Q: The target is an MIT domain-containing protein from Rotaria sp. Silwood2. The sequence, possibly a single domain, is: MNSTEKAVEKLTGKIRHDLAMLYRQEAEHALNEQDDRITAKRLFAKSAKCYELLANETREKVKQYETTQRP

The starting nanobody, numbered sequentially along its chain, is: EVQLVESGGGLVQAGGSLRLSCAASGFTVSRGLFYWYRQAPGKEREWVAAIGPAGSPYYADSVKGRFTISRDNSKNTVYLQMNSLKPEDTAVYYCNVLAYRRSSGFNYYWGQGTQVTVSS

Backbone model:
């Protein structure tokens, strides 16, 4: 993975909701266009992971402000 | 085969405008998460803008308010409208997409870039 791909990964936190939607959209295409339930299950799981990571990022911001007591 | 071809770069005076195009082939642009990046000589490639599959736009702070990312599904093309250009916007601009292919899963695909030069 080159430095540009690493930068794209860091950006992913800003657009993680759109990533979740992209995974879901492709899961639905796998079902509807190909009846590929194995692929659909895998892609739905990736979408769910994105939402979990979003929640974790939000919880980390709460911790940051609780410990730093920023003015 | 996913291919991206950028165009619309050139030489422009500070304060001017350019519109970059990223023509996609081998997939439908609404099924991708598109990015614009730029790289100035001697510097790391930096993110500029993104547009999601539902059309939601995102911008780096340095370009917010001056650049607009958009998508035209009928032309299978993503655009970057760049207004109020500054010399520091000088760079090679790259189009990039995260897209799904049944044969290989999700991958990032890159165009070859288009040069933008802003003179003072």
């Amino acid at each position: 993975m080159n430095s540009t791909e690493k930068a794209v990964e860091k950006l992913t936190g800003k657009i993680r909701h759109d990533l979740a939607m992209l995974y879901r959209q492709e899961a639905e295409h796998a079902l509807n266009e190909q009846d590929d339930r194995i692929t659909a299950k895998r892609l739905f799981a990736k979408s769910a992971k994105c939402y979990e990571l979003l929640a974790n990022e939000t919880r980390e911001k709460v911790k940051q402000y609780e410990t730093t007591q920023r003015p | 085969e996913v291919q991206l071809v950028e165009s619309g770069g050139g030489l422009v005076q500070a304060g001017g405008s350019l519109r970059l195009s990223c023509a996609a082939s081998g997939f439908t642009v609404s099924r991708g998460l598109f990015y614009w990046y730029r790289q100035a000589p001697g510097k790391e490639r930096e993110w500029v803008a993104a547009i999601g599959p539902a059309g939601s736009p995102y911008y780096a702070d340095s370009v917010k308010g001056r650049f607009t990312i958009s998508r035209d599904n009928s032309k299978n093309t993503v655009y970057l409208q760049m207004n109020s250009l500054k010399p520091e916007d000088t760079a090679v601009y790259y189009c990039n997409v995260l897209a799904y292919r049944r044969s290989s899963g999700f991958n990032y695909y890159w165009g070859q870039g288009t040069q933008v030069t802003v003179s003072s």

A: All structures and binding effects discussed here are predicted by computation rather than measured in a laboratory.

Q: What does Arg31→Leu + Gly52→Asn do to the nanobody?

A: Arg31, in CDR1, forms a salt bridge with the target's Glu26 and rests against His29, while Gly52, in CDR2, grazes the target's Asp18. The variant is predicted to bind far worse, and no reliable pose emerges. Losing the charge pair may contribute, although Asn52 could also be responsible.

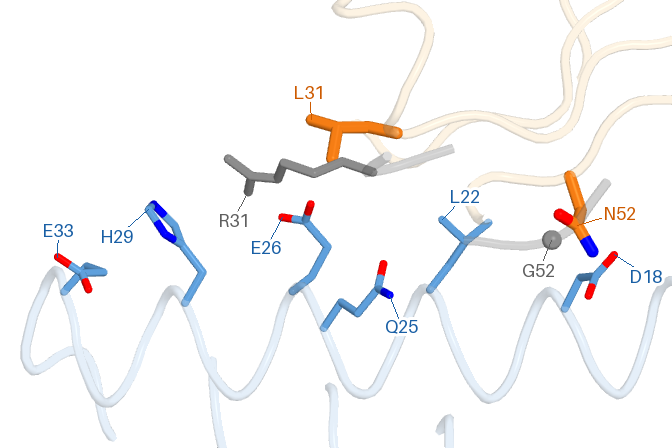
Arg31→Leu + Gly52→Asn near the target's Asp18, Glu26 and His29, with old side chains gray, new ones orange and target residues blue. The close-ups each come from a single predicted structure, whose polar contacts are dashed; the text goes by what most predictions agree on, which may be fewer bonds.

Q: What about Arg31→Tyr + Tyr58→Lys?

A: Arg31 has the same partners, and Tyr58, in CDR2, lies against the target's Ile15 and Asp18, hydrogen-bonding to the latter. Predicted affinity is much lower, with no dependable placement of the binder. Tyrosine cannot supply arginine's charge and lysine lacks a ring for packing, so either edit could be costly.

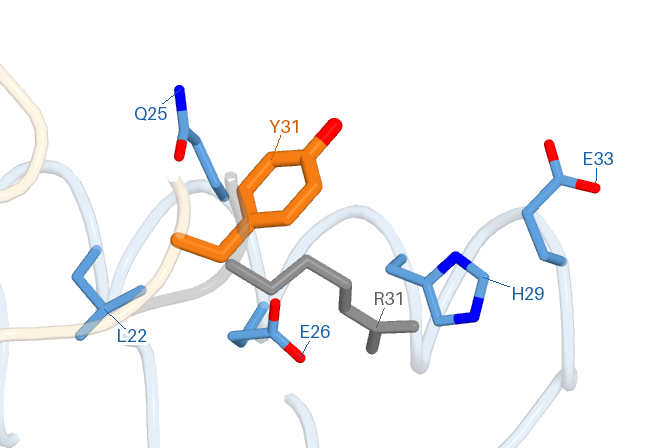
Arg31→Tyr beside the target's Glu26, His29 and Glu33.

Q: How does Ser56→Lys + Tyr58→His fare?

A: Ser56, also in CDR2, only brushes the target's Asp18, the hydrogen-bond partner of Tyr58. Predicted binding is improved, and this becomes the parent sequence. His58 keeps the bond and the packing with Asp18, which Lys56 hardly touches. The binder's Tyr59 backbone gains a hydrogen bond to the target's Lys14, and its Asp61 pairs with Lys10, while its Tyr108 and Trp110 lose contact. A compact polar ring and extra positive charge may both suit the acidic Asp18.

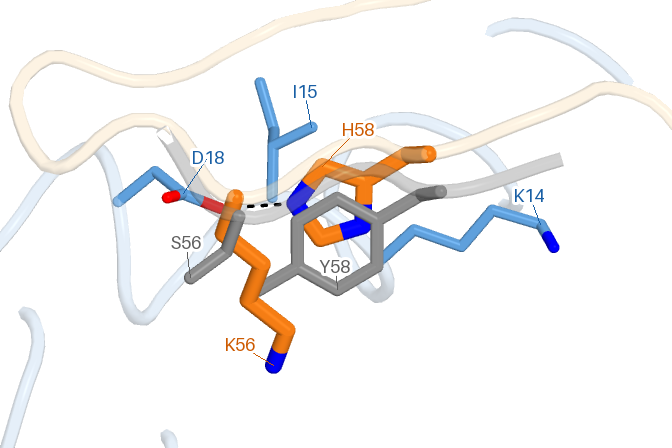
Tyr58→His + Ser56→Lys near the target's Lys14, Ile15 and Asp18.

Q: And Pro53→Gly + His58→Phe?

A: Pro53, in CDR2, sits against the target's Leu22, and His58 hydrogen-bonds to Asp18. This pair is expected to hurt greatly. Gly53 makes no lasting contact, and Phe58 touches the target's Ile15 and Asp18 but cannot form the hydrogen bond. The links to the target's Lys10 and Lys14 also disappear. An acid left without its polar partner is a plausible cause, though the glycine may contribute.

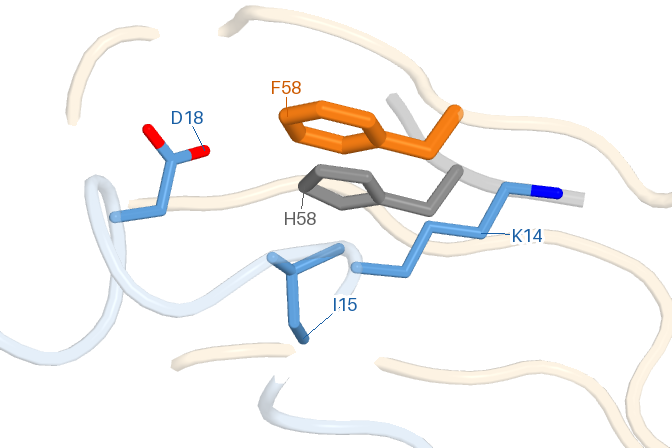
His58→Phe near the target's Lys14, Ile15 and Asp18.

Q: What happens with Tyr35→Val + Tyr100→Phe?

A: Tyr35, in CDR1, contacts the target's Ile15, and Tyr100, in CDR3, contacts its Glu26 and Leu43. The variant is predicted to bind more tightly and is the new parent sequence. Val35 meets the target's Leu11, and Phe100 adds Thr39 to the earlier partners. The binder's Leu33 now reaches Ile15 and its Tyr37 reaches Ala7 and Val8, although the Lys10 and Lys14 links are lost. Smaller, less polar side chains may let the surfaces fit more closely.

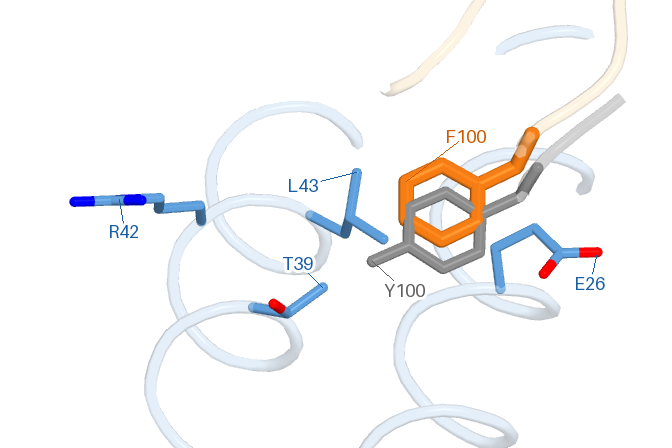
Tyr100→Phe among the target's Glu26, Thr39, Arg42 and Leu43.

Q: What is the effect of Ser30→Lys + Phe106→Met?

A: Ser30, in CDR1, skims the target's Gln25, while Phe106, in CDR3, nestles among its Leu22, Tyr23, Glu26 and Leu43. Predicted binding is essentially unchanged, so the parent sequence stays. Lys30 finds no stable partner, and Met106 retains only Leu22 and Tyr23. New contacts from the binder's Leu33 and Ala54 backbone to the target's Asp18 may offset that loss.

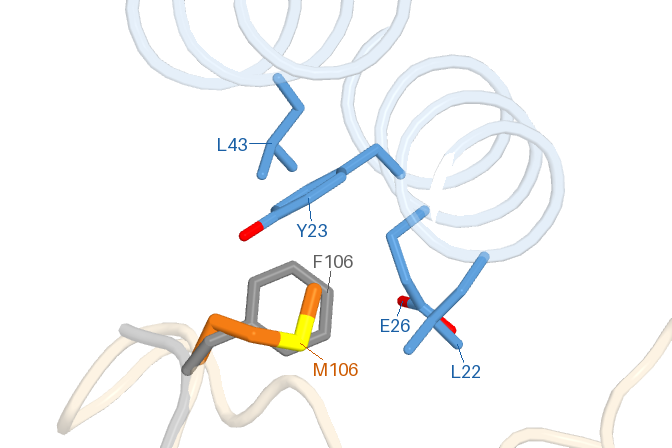
Phe106→Met beside the target's Leu22, Tyr23, Glu26 and Leu43.

Q: What about Arg31→Glu + Phe100→Asn?

A: Arg31 pairs with the target's Glu26, and Phe100 covers Glu26, Thr39 and Leu43. Predicted affinity is far lower. The binder adopts a different pose, with Glu31 making no consistent contact and Asn100 just grazing the target's Lys46. Placing an acid near Glu26 while removing a hydrophobic ring probably undermines the original arrangement.

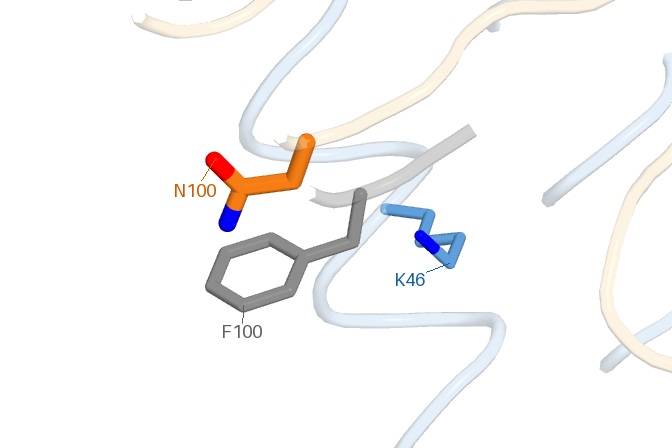
Phe100→Asn near the target's Lys46, with the old binder laid onto the new pose.

Q: How about Gly32→Phe + Arg102→His?

A: Gly32, in CDR1, lightly touches the target's Leu22. Arg102, in CDR3, lies against the target's Gln34 and Asp36, with a hydrogen bond to the former and a salt bridge to the latter. The variant is predicted to bind much more weakly. Phe32 only skims Leu22 and Glu26, and His102 only skims Gln34 and Thr39. The binder's Arg31, Leu33 and His58 also lose packing, so the added bulk at position 32 may disturb its neighbours.

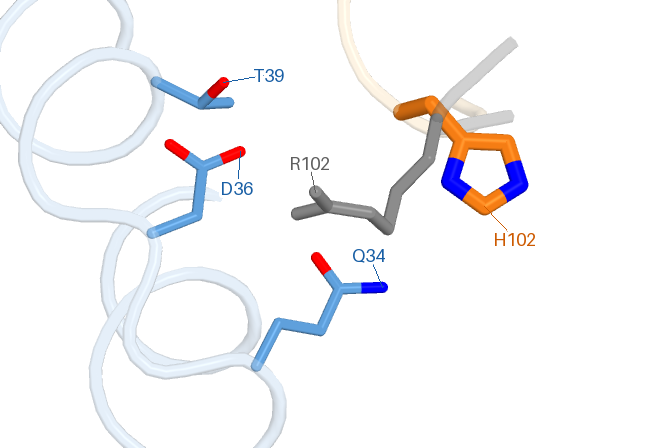
Arg102→His near the target's Gln34, Asp36 and Thr39.

Q: What comes of Phe106→Tyr + Tyr108→Gln?

A: Phe106 occupies the patch around the target's Leu22, Tyr23 and Leu43, and Tyr108, also in CDR3, touches the target's Val8. Predicted binding is sharply reduced, and the pose becomes uncertain. A hydroxyl may be hard to bury in that largely hydrophobic patch, but the glutamine's role cannot be separated out.

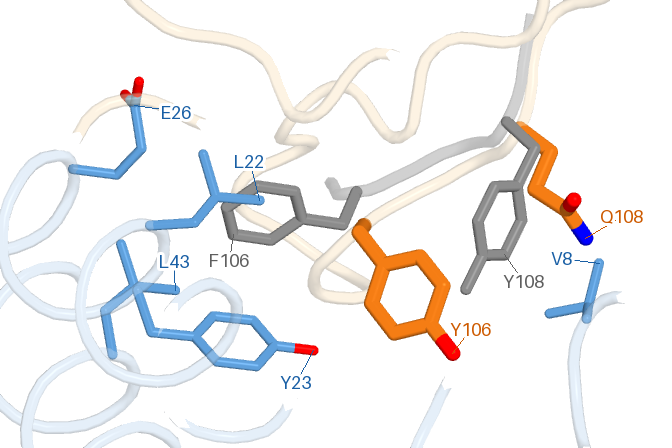
Phe106→Tyr + Tyr108→Gln with the target's Val8, Leu22, Tyr23, Glu26 and Leu43.

Q: And Gly52→Tyr + Pro53→Gly?

A: Gly52 has no regular partner, while Pro53 rests on the target's Leu22 and Gln25. Predicted affinity is higher, making this the parent sequence. Tyr52 spreads across the target's Asp18, Met21, Leu22 and Gln25, and hydrogen-bonds to Gln25. Gly53 has no lasting contact. The binder's Leu33 gains Asp18, while its Arg102 loses the Asp36 salt bridge. The tyrosine seems to take over the proline's job, perhaps using room the glycine frees. That could explain why Pro53→Gly works here but did not alongside Phe58.

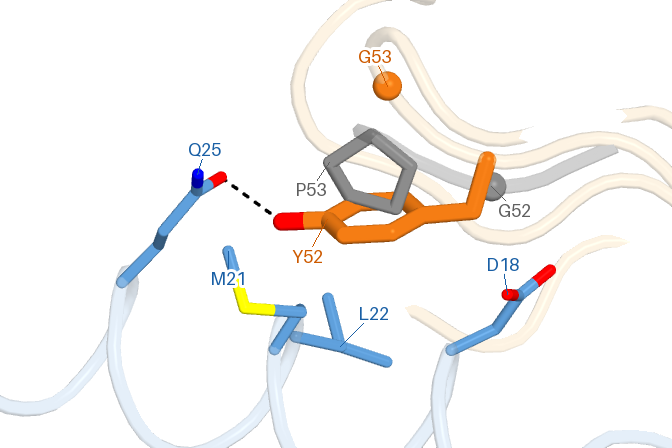
Gly52→Tyr + Pro53→Gly beside the target's Asp18, Met21, Leu22 and Gln25.

Q: What does Arg102→Pro + Tyr108→Arg do?

A: Arg102 now leans only on the target's Gln34, and Tyr108 on its Val8. The variant is predicted to bind about as well, and the parent sequence is retained. Pro102 makes no steady contact, while Arg108 still reaches Val8. Neither original side chain appears essential in this setting.

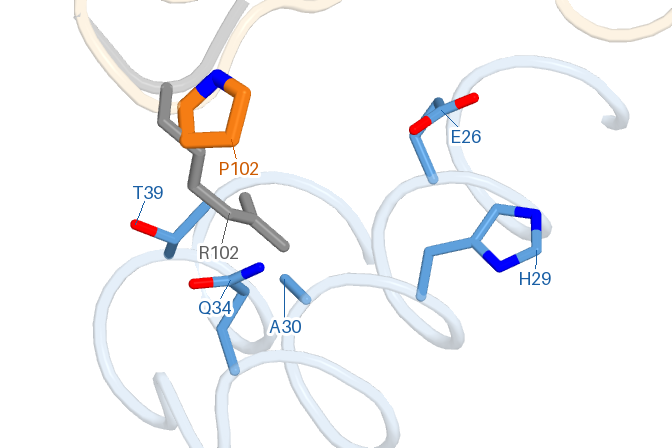
Arg102→Pro near the target's His29, Ala30, Gln34 and Thr39.

Q: What about returning to the tyrosines with His58→Tyr + Phe100→Tyr?

A: His58 touches the target's Ile15 and hydrogen-bonds to Asp18, and Phe100 contacts Glu26, Thr39 and Leu43. These edits are expected to hurt. Tyr58 keeps both partners, whereas Tyr100 loses Thr39. That small difference explains little, but the result agrees with the earlier gains when these tyrosines were replaced.

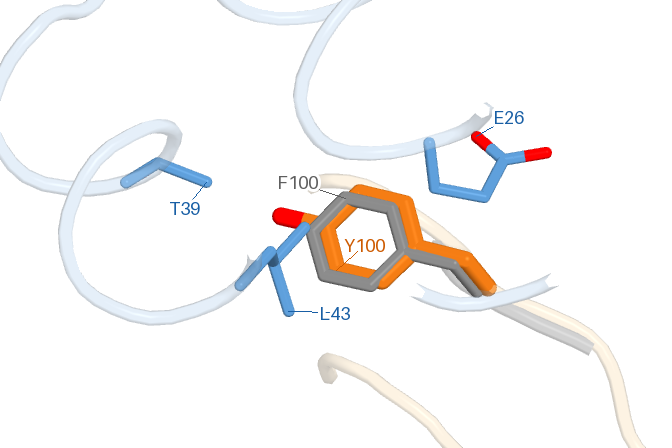
Phe100→Tyr beside the target's Glu26, Thr39 and Leu43.

Q: How does Tyr52→Arg + Phe100→Ser fare?

A: Tyr52 covers the target's helix from Asp18 to Gln25, and Phe100 sits by its Thr39 and Leu43. Predicted binding is greatly reduced, with no trustworthy pose. Removing both rings probably sacrifices too much packing.

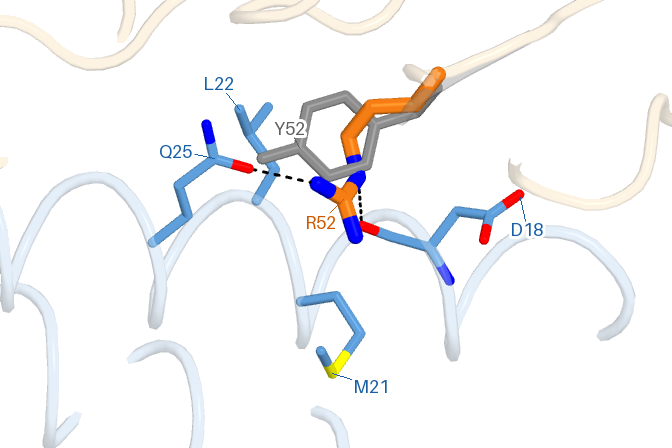
Tyr52→Arg near the target's Asp18, Met21, Leu22 and Gln25.

Q: And Leu33→Met + Phe100→Arg?

A: Leu33, in CDR1, fits against the target's Ile15, Asp18 and Leu19, and Phe100 against Glu26, Thr39 and Leu43. The variant is predicted to bind far worse and has no well-defined pose. Arginine may suit the surface around Leu43 poorly despite the nearby acid, though the methionine could also fit badly.

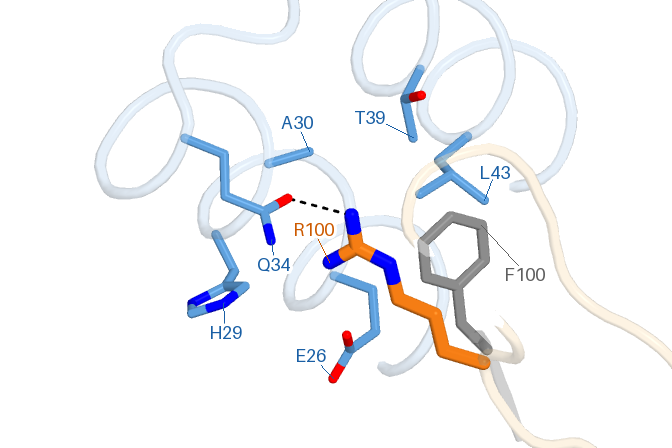
Phe100→Arg near the target's Glu26, Gln34, Thr39 and Leu43.

Q: What happens with Tyr52→Ile + Arg102→Leu?

A: Tyr52 lies across the target's Asp18, Met21 and Leu22 and bonds to Gln25, while Arg102 touches Gln34. Predicted affinity is much lower. Ile52 retains only Asp18 and Leu22, and Leu102 just brushes Asp36 and Thr39. The binder's Ala50 gains the target's Leu11, but its Leu33 and Leu98 lose packing. Since proline was tolerated at 102, the missing tyrosine is the likelier cause.

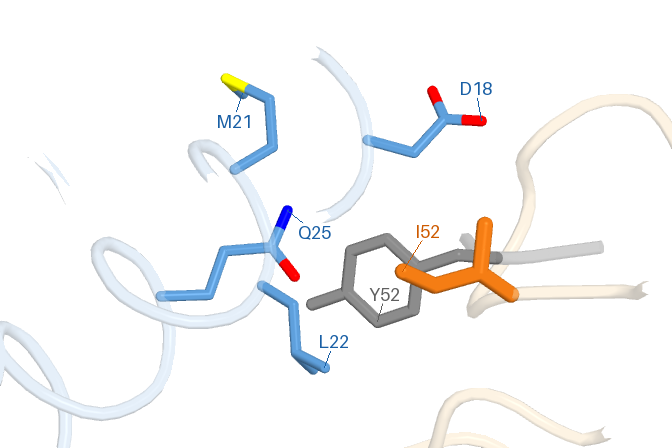
Tyr52→Ile beside the target's Asp18, Met21, Leu22 and Gln25.

Q: What about Arg31→Gly + Tyr52→Val?

A: Arg31 now forms salt bridges with the target's Glu26 and Glu33 and rests on His29, while Tyr52 spans Asp18 to Gln25. The variant is predicted to bind more weakly. Gly31 merely grazes Leu22, and Val52 keeps only Asp18 and Leu22. The binder's Leu33 and Leu98 again lose packing, while its Ala50 gains Leu11 and its Arg102 regains Asp36. Lost charge pairing and shorter reach probably both matter, though the contacts do not explain why this drop is milder than with Ile52.

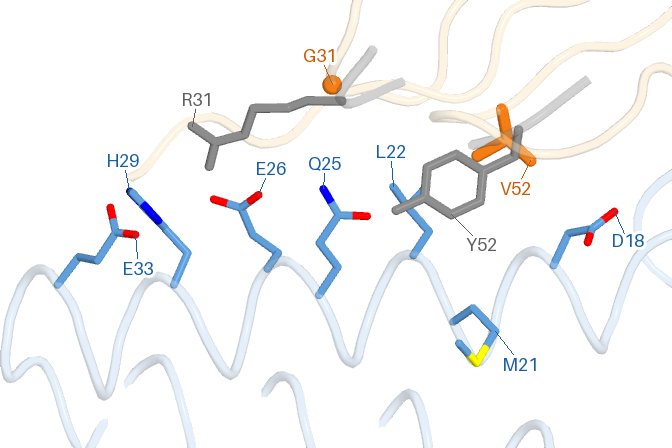
Tyr52→Val + Arg31→Gly near the target's Asp18, Leu22, Gln25, Glu26 and Glu33.

Q: Which design is best overall?

A: It is the parent sequence carrying Tyr35→Val + Gly52→Tyr + Pro53→Gly + Ser56→Lys + Tyr58→His + Tyr100→Phe. It is predicted to bind far better than the starting nanobody, with a confidently modelled interface.

Its sequence is: EVQLVESGGGLVQAGGSLRLSCAASGFTVSRGLFVWYRQAPGKEREWVAAIYGAGKPHYADSVKGRFTISRDNSKNTVYLQMNSLKPEDTAVYYCNVLAFRRSSGFNYYWGQGTQVTVSS

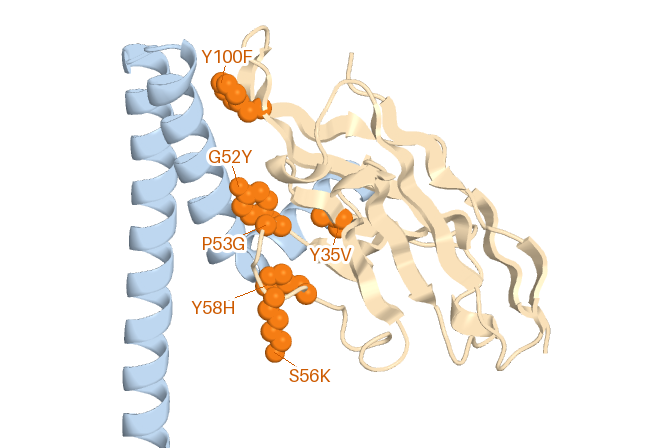
The whole final complex, with the target pale blue, the binder pale orange and side chains that differ from the start as orange spheres.

Q: What does this target want from a binder?

A: The predictions favor hydrophobic coverage of its helices, with polar partners for the acidic residues. The binder's Leu33, Val35, Tyr37 and Trp47 cover the target's Val8, Leu11, Ile15 and Leu19. Around the target's Leu22, Tyr23 and Leu43, phenylalanine is favored at binder position 100, and phenylalanine or methionine at 106.

They also favor Tyr52, paired with Gly53, reaching the target's Gln25; His58 hydrogen-bonding to its Asp18; and Arg31 facing its Glu26 and Glu33. Binder positions 102 and 108 look more flexible, though only certain replacements are tolerated.

They argue against giving up Arg31 or Tyr52, placing lysine or phenylalanine at 58, using non-aromatic polar residues at 100, and adding bulk at 32 or a hydroxyl at 106. Because every edit came in a pair, these individual preferences remain inferences.